Q: What surface does this nanobody cover on its target, a bacterial YcfA family protein?

Target: MTKIPRVSAKDLIKFLNKRGFIFISQKGSHIKLRKLSPIKQTIIIPNHKIIRPGTLNNILKKVGITNQELIELLRN

Starting nanobody: EVQLVESGGGLVQAGGSLGLSCSASGLTFSISLMGWYRQAPGKQREFVARIFGDGEANYADTVKGRFTISRDNAKNTVYLQMNSLKPEDTAVYYCSSGTVYEPGYWGQGTLVTVSS

Predicted structure:
Amino acid sequence: MTKIPRVSAKDLIKFLNKRGFIFISQKGSHIKLRKLSPIKQTIIIPNHKIIRPGTLNNILKKVGITNQELIELLRN
Amino acid sequence: EVQLVESGGGLVQAGGSLGLSCSASGLTFSISLMGWYRQAPGKQREFVARIFGDGEANYADTVKGRFTISRDNAKNTVYLQMNSLKPEDTAVYYCSSGTVYEPGYWGQGTLVTVSS
């Protein structure tokens, strides 16, 4: 599948919670999440009803998640 | 700082019902995974139920069909309705938030005692 779904911050954070990311804080419209294991990683998610595709793609790349993995998880 | 405060614990007869609530602050509640765990005397803390920001809920097999988790995003509150209670449900119940694998935040706990 080549199309990236329309994804809200709520959807993305649900997926990231399943990948071990925990809420740390929110500053303005930006939510900070952190994963401690196996390697500490901090990411910033814009709290929007629809995340811009470029932003979503950058986040997924940074956390090592394919578009297909995201699509499959959101269907379930 | 994240704060989770449980209420609603108490003594109830077997077969009865009890509702727990958890007031949350210091997190973006509407997108946060919320959950309930419990710890019986001498046992490890165990998963009871979780609810995602979108309302999807998962339950431990031991409580399916008897317990219902729900959330009110306007009140920053998560609930656990417990029906058909058994003495085995006696435990301290903890509100939680974190990941699917384990919470990073915990409440102080509220005691539920189910008598026969």
């Amino acid at each position: 599948m080549t199309k990236i779904p329309r994804v809200s911050a709520k959807d993305l954070i649900k997926f990231l919670n399943k990948r071990g990311f925990i809420f740390i804080s929110q500053k303005g419209s930006h939510i900070k999440l952190r994963k401690l294991s196996p390697i500490k990683q901090t990411i910033i998610i814009p709290n929007h009803k629809i995340i811009r595709p470029g932003t979503l793609n950058n986040i997924l790349k940074k956390v090592g998640i394919t578009n297909q993995e995201l699509i499959e998880l959101l269907r379930n | 700082e994240v704060q989770l405060v449980e209420s609603g614990g108490g003594l109830v007869q077997a077969g009865g019902s009890l509702g727990l609530s958890c007031s949350a602050s210091g997190l973006t509640f509407s997108i946060s995974l919320m959950g309930w765990y419990r710890q019986a005397p001498g046992k490890q803390r165990e998963f009871v139920a979780r609810i995602f920001g979108d309302g999807e809920a998962n339950y431990a097999d031991t409580v399916k069909g008897r317990f219902t988790i729900s959330r009110d995003n306007a009140k920053n509150t998560v609930y656990l309705q417990m029906n058909s209670l058994k003495p085995e449900d006696t435990a301290v119940y903890y509100c939680s938030s974190g990941t699917v694998y384990e919470p990073g935040y915990w409440g102080q706990g509220t005691l539920v005692t189910v008598s026969s």

A: It covers a lysine-rich helix, including target K10, K14, N17 and K18, the loop at G20 and F21, and strand residues including I22, F23 and Q26. Numbering runs sequentially along each chain, and every change is in the binder. All structures and outcomes here are model predictions, so experiments might disagree.

Q: Round one combines G98→L and V100→I in CDR3. What happens?

A: Predicted binding is weaker. G98 sits at the edge of target N17 and I22, while V100 rests against K18 and forms a backbone hydrogen bond with N17. Both changes add bulk, but the variant cannot be placed reliably, leaving the cause open.

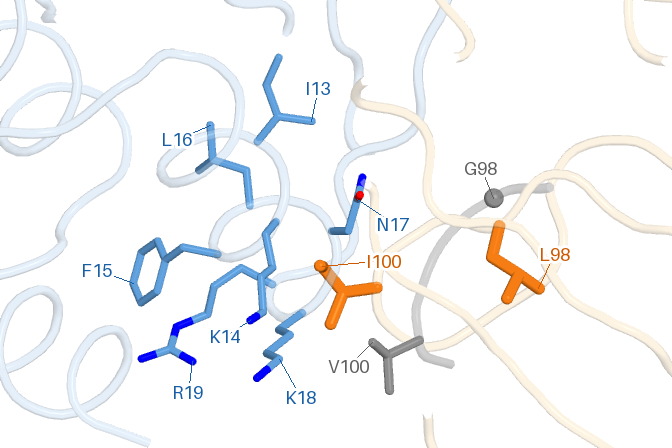
G98→L and V100→I are overlaid on the earlier pose near target N17 and K18, with old side chains gray, new ones orange and target residues blue. Dashes in these pictures mark polar contacts in a single prediction; a bond that most other predictions lack is treated as absent in the text.

Q: What about G53→N in CDR2?

A: The modelled interaction gets stronger, and this becomes the running best. Glycine only grazes target K10, whereas asparagine hydrogen-bonds to its backbone. A short amide seems well suited to reaching the helix here.

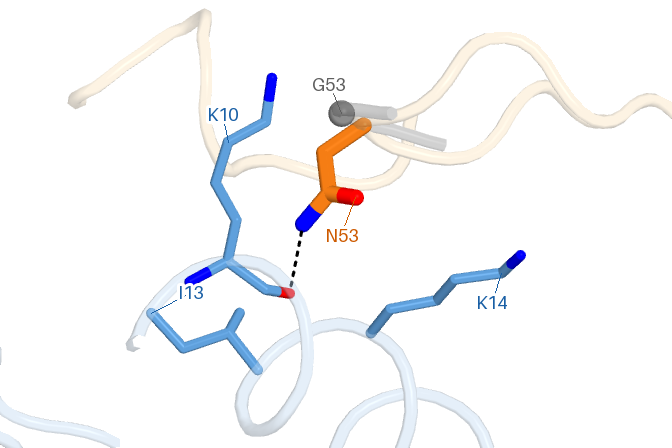
G53→N is shown beside target K10, I13 and K14.

Q: And L33→F in CDR1 with P103→K in CDR3?

A: The pair scores far below the running best. Binder L33 lies against target N17, and P103 skims I22. The variant's pose is uncertain; a crowding ring or added positive charge near a basic surface could be responsible.

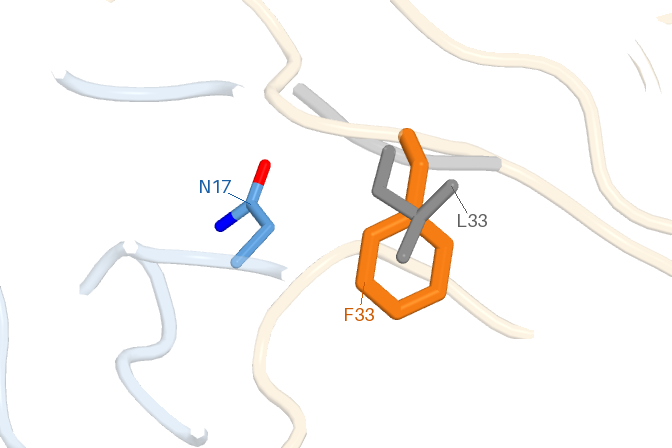
L33→F is overlaid on the earlier pose beside target N17.

Q: How does F52→I in CDR2 fare with P103→R?

A: Predicted binding is much weaker. F52 lies against target K14 and K18, whose long hydrocarbon stems suit a flat ring. Isoleucine removes that ring and arginine adds positive charge, but no dependable pose emerges to tell their effects apart.

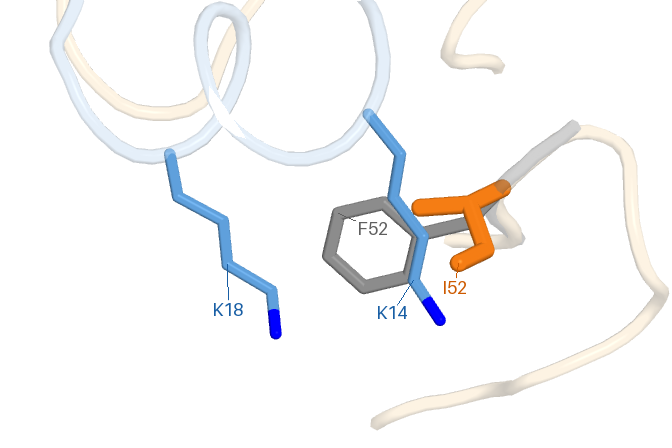
F52→I is overlaid on the earlier pose by target K14 and K18.

Q: What do Y101→F and Y105→F do in CDR3?

A: Together they are predicted to be deleterious. Y101 hydrogen-bonds to the backbone of target K18, and Y105 to that of F23. Phenylalanine lacks the hydroxyl for such bonds, a plausible cost, though the variant's placement is unresolved.

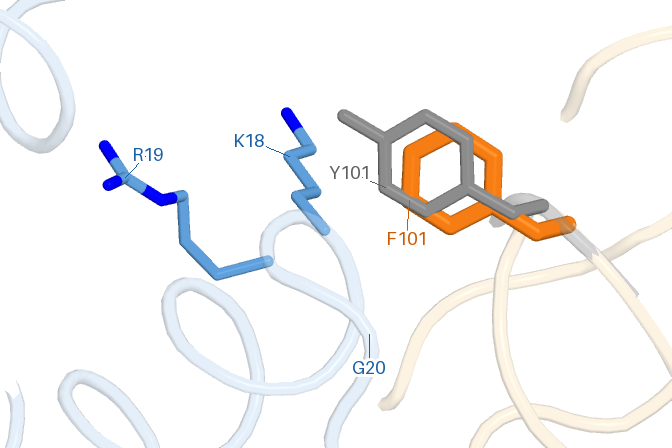
Y101→F is shown with target K18, R19 and G20.

Q: And Y105→I alone?

A: The modelled interaction gets much weaker. Besides bonding to target F23, the tyrosine leans on I22. Isoleucine cannot supply that bond, and its branched shape may fit poorly, but there is no trustworthy pose to check.

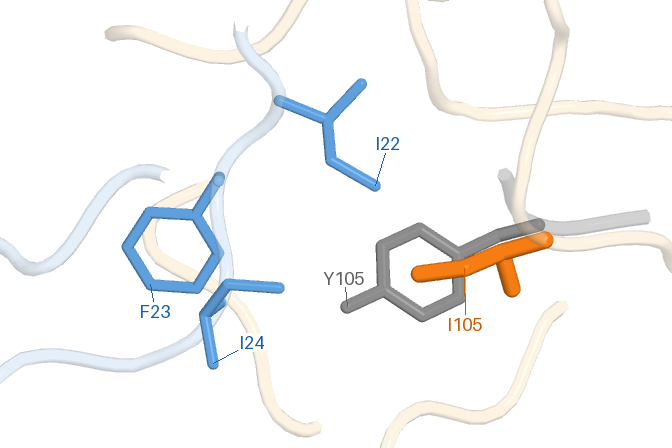
Y105→I is shown near target I22, F23 and I24.

Q: What comes of L27→A in CDR1 with G104→K in CDR3?

A: This scores far below the running best. L27 makes a hydrophobic contact with target F23, and G104 brushes I22. Alanine offers less surface, while lysine adds bulk and charge. With the binding geometry unsettled, either could matter.

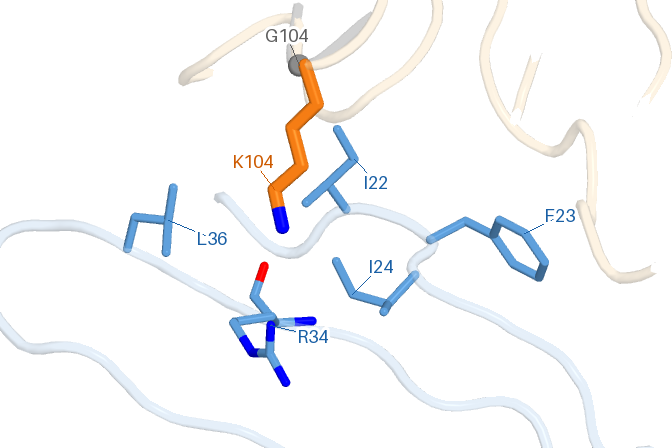
G104→K is overlaid on the earlier pose near target I22, R34 and L36.

Q: Suppose tyrosine enters at both F52→Y and G98→Y?

A: Predicted binding is much weaker, and the variant has no reliable placement. Position 52 keeps the ring that faced target K14 and K18 but gains a hydroxyl. At 98, a large ring replaces a glycine close to N17, F21 and I22, so crowding is possible.

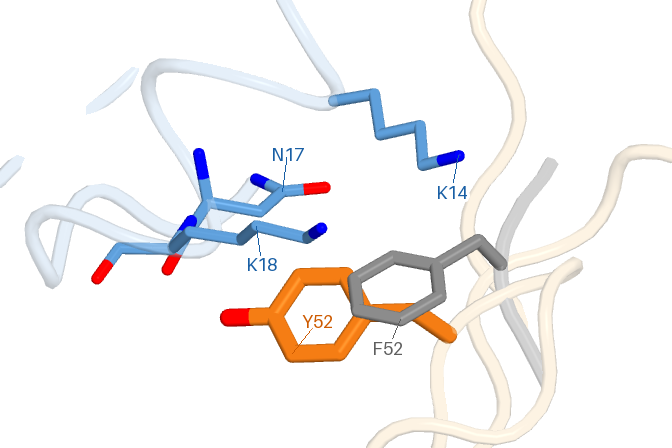
F52→Y is shown with target K14, N17 and K18.

Q: How about T99→S and Y105→S in CDR3?

A: The modelled interaction gets stronger, and both enter the running best. T99 contacts target G20, F21 and I22; the smaller serine settles against N17 and G20. S105 has no lasting target contact, and binder Y101 loses its bond to K18. The loop may be reseating, but these contacts do not readily explain the gain.

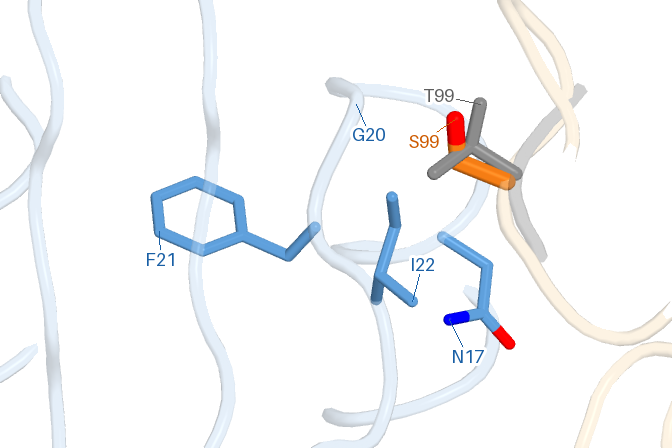
T99→S is shown among target N17, G20, F21 and I22.

Q: What follows from N53→G with P103→A?

A: The pair scores below the running best. Glycine gives up the hydrogen bonding to target K10, while A103 merely grazes I22. Binder I31 gains contact with K10, and V100 with N17, apparently without compensating. This fits the earlier benefit of asparagine alone.

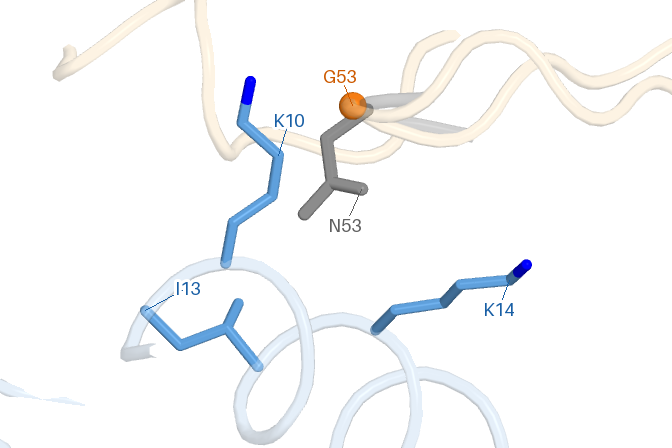
N53→G is shown beside target K10, I13 and K14.

Q: And S32→V in CDR1 with F52→W?

A: These are predicted to be strongly deleterious. S32 lightly touches target F23, and F52 fits against K14 and K18. Both replacements are larger and may not fit, though the pose is too uncertain to show a clash.

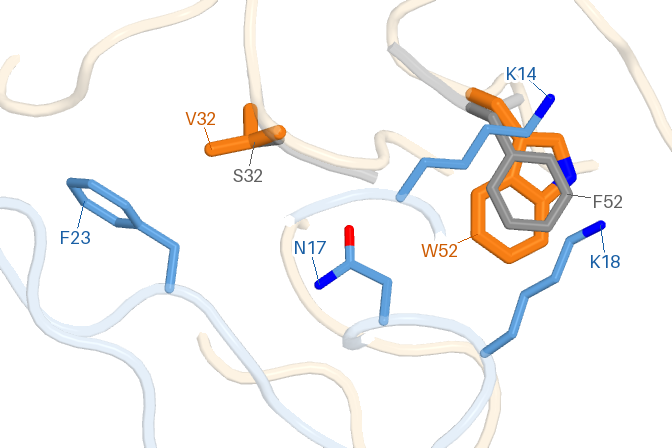
S32→V and F52→W are shown with target K14, N17, K18 and F23.

Q: What does S32→H do by itself?

A: Predicted binding is much weaker. Histidine makes fuller contact with target F23 than serine does, but binder T28 loses its own contact with that ring. Extra bulk at 32 may disturb how CDR1 sits, which would also fit the valine result.

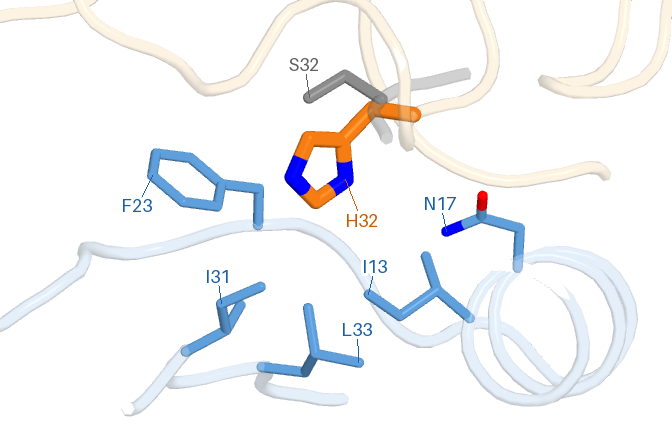
S32→H is shown near target I13, N17, F23 and I31.

Q: How do N53→Y and G98→L fare together?

A: The modelled interaction gets weaker. Tyrosine lies along target K10 and K14 and hydrogen-bonds to D11, but gives up asparagine's bonding to K10. L98 still only skims N17 and I22. The backbone bond may be worth more than the new contacts, although leucine could share the blame.

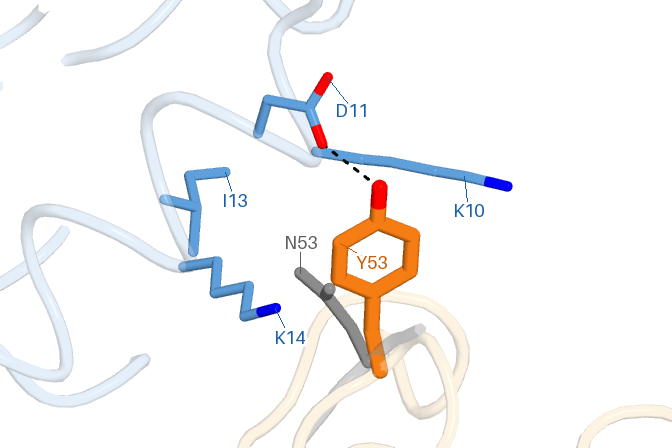
N53→Y is shown with target K10, D11, I13 and K14.

Q: What about L33→Y with F52→N?

A: The variant scores far below the running best and cannot be positioned with confidence. A bulky ring replaces the leucine that met target N17, and a small polar group replaces the ring against K14 and K18. Either could spoil the fit along the helix.

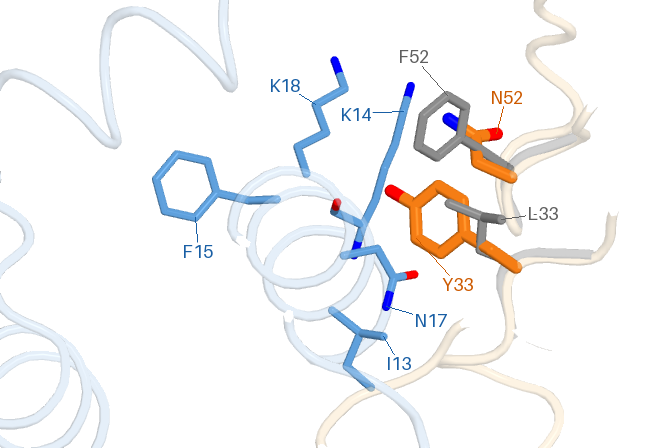
L33→Y and F52→N are overlaid on the earlier pose near target K14, N17 and K18.

Q: And V100→Q with S105→Y?

A: Predicted binding is stronger, so both join the running best. Q100 keeps valine's backbone bond with target N17 and its contact with K18. The restored Y105 bonds to the backbone of F23 again. Binder E56 gains a salt bridge with K18, while S99 loses contact with N17. The added polar links may explain the gain, but neither change can take sole credit.

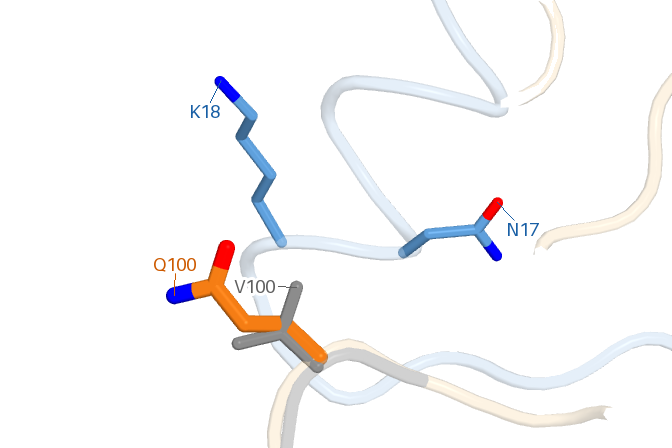
V100→Q is shown beside target N17 and K18.

Q: What does Y101→F do alone?

A: It is predicted to be neutral, and the running best keeps tyrosine. Either ring rests against target R19 and G20. The earlier bond to K18 is already absent in this design, so the hydroxyl appears dispensable here.

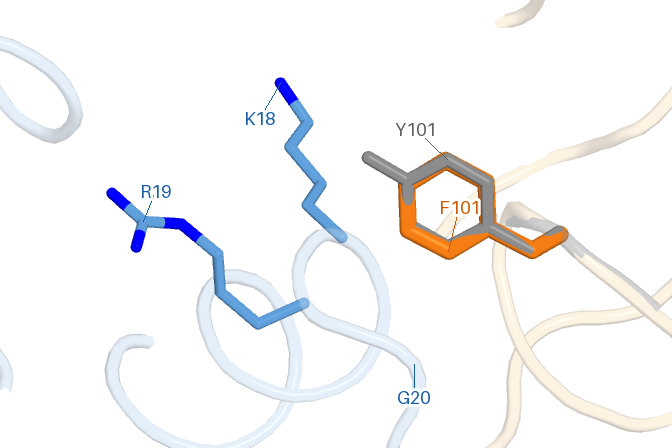
Y101→F is shown with target K18, R19 and G20.

Q: And G26→F in CDR1 with Y101→K?

A: The modelled interaction gets much weaker. F26 presses against target F23, which glycine only brushed, but binder L27 loses that contact. K101 leaves R19 and G20 and just grazes L36. Despite new contacts elsewhere, binder T28 loses its hydrogen bond to Q26, and N53 its backbone bond to K10. Bulk at 26 or charge repulsion at 101 may be shifting the binder.

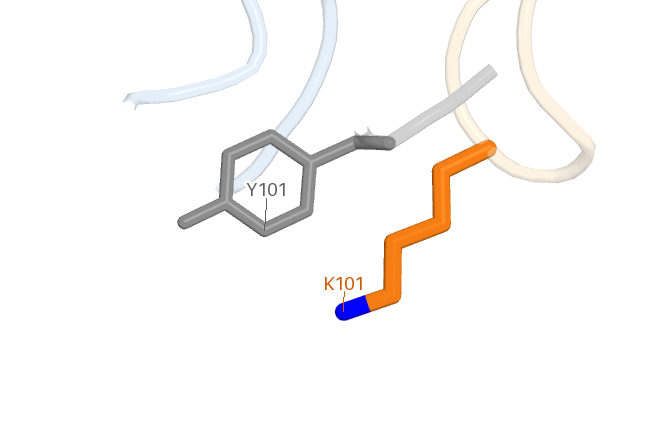
Y101→K is shown with the old binder overlaid on the new pose and no target residue close enough to draw.

Q: Which design is best overall?

A: The one carrying G53→N, T99→S and V100→Q, with tyrosine back at 105. It scores far above the start, and its predicted interface is moderately confident.

Final nanobody: EVQLVESGGGLVQAGGSLGLSCSASGLTFSISLMGWYRQAPGKQREFVARIFNDGEANYADTVKGRFTISRDNAKNTVYLQMNSLKPEDTAVYYCSSGSQYEPGYWGQGTLVTVSS

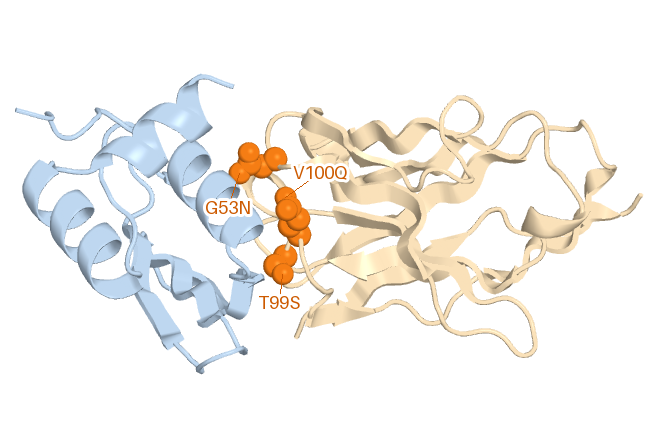
The whole final complex shows the target in pale blue, the binder in pale orange and side chains that differ from the start as orange spheres.

Q: What does this target want from a binder?

A: Along the helix, the predictions favor a short amide at binder 53 bonding to target K10, and phenylalanine at 52 against K14 and K18. Acidic D54 and E56 pair with those two lysines, and binder I31 and L33 add nonpolar contact, though these rest on contacts or paired changes. At the strands, the best design keeps binder L27 and T28 against target F23, with T28 bonding to Q26.

In CDR3, the predictions favor a small serine at 99, glutamine at 100 with its backbone bonded to target N17, and an aromatic ring at 101. Tyrosine at 105 reaches the backbone of F23, although serine is tolerated alongside S99.

They disfavor histidine at 32 and isoleucine at 105. On the evidence of paired changes only, they also argue against extra bulk at 26, 33 or 98, replacing F52, and positive charge at 101, 103 or 104.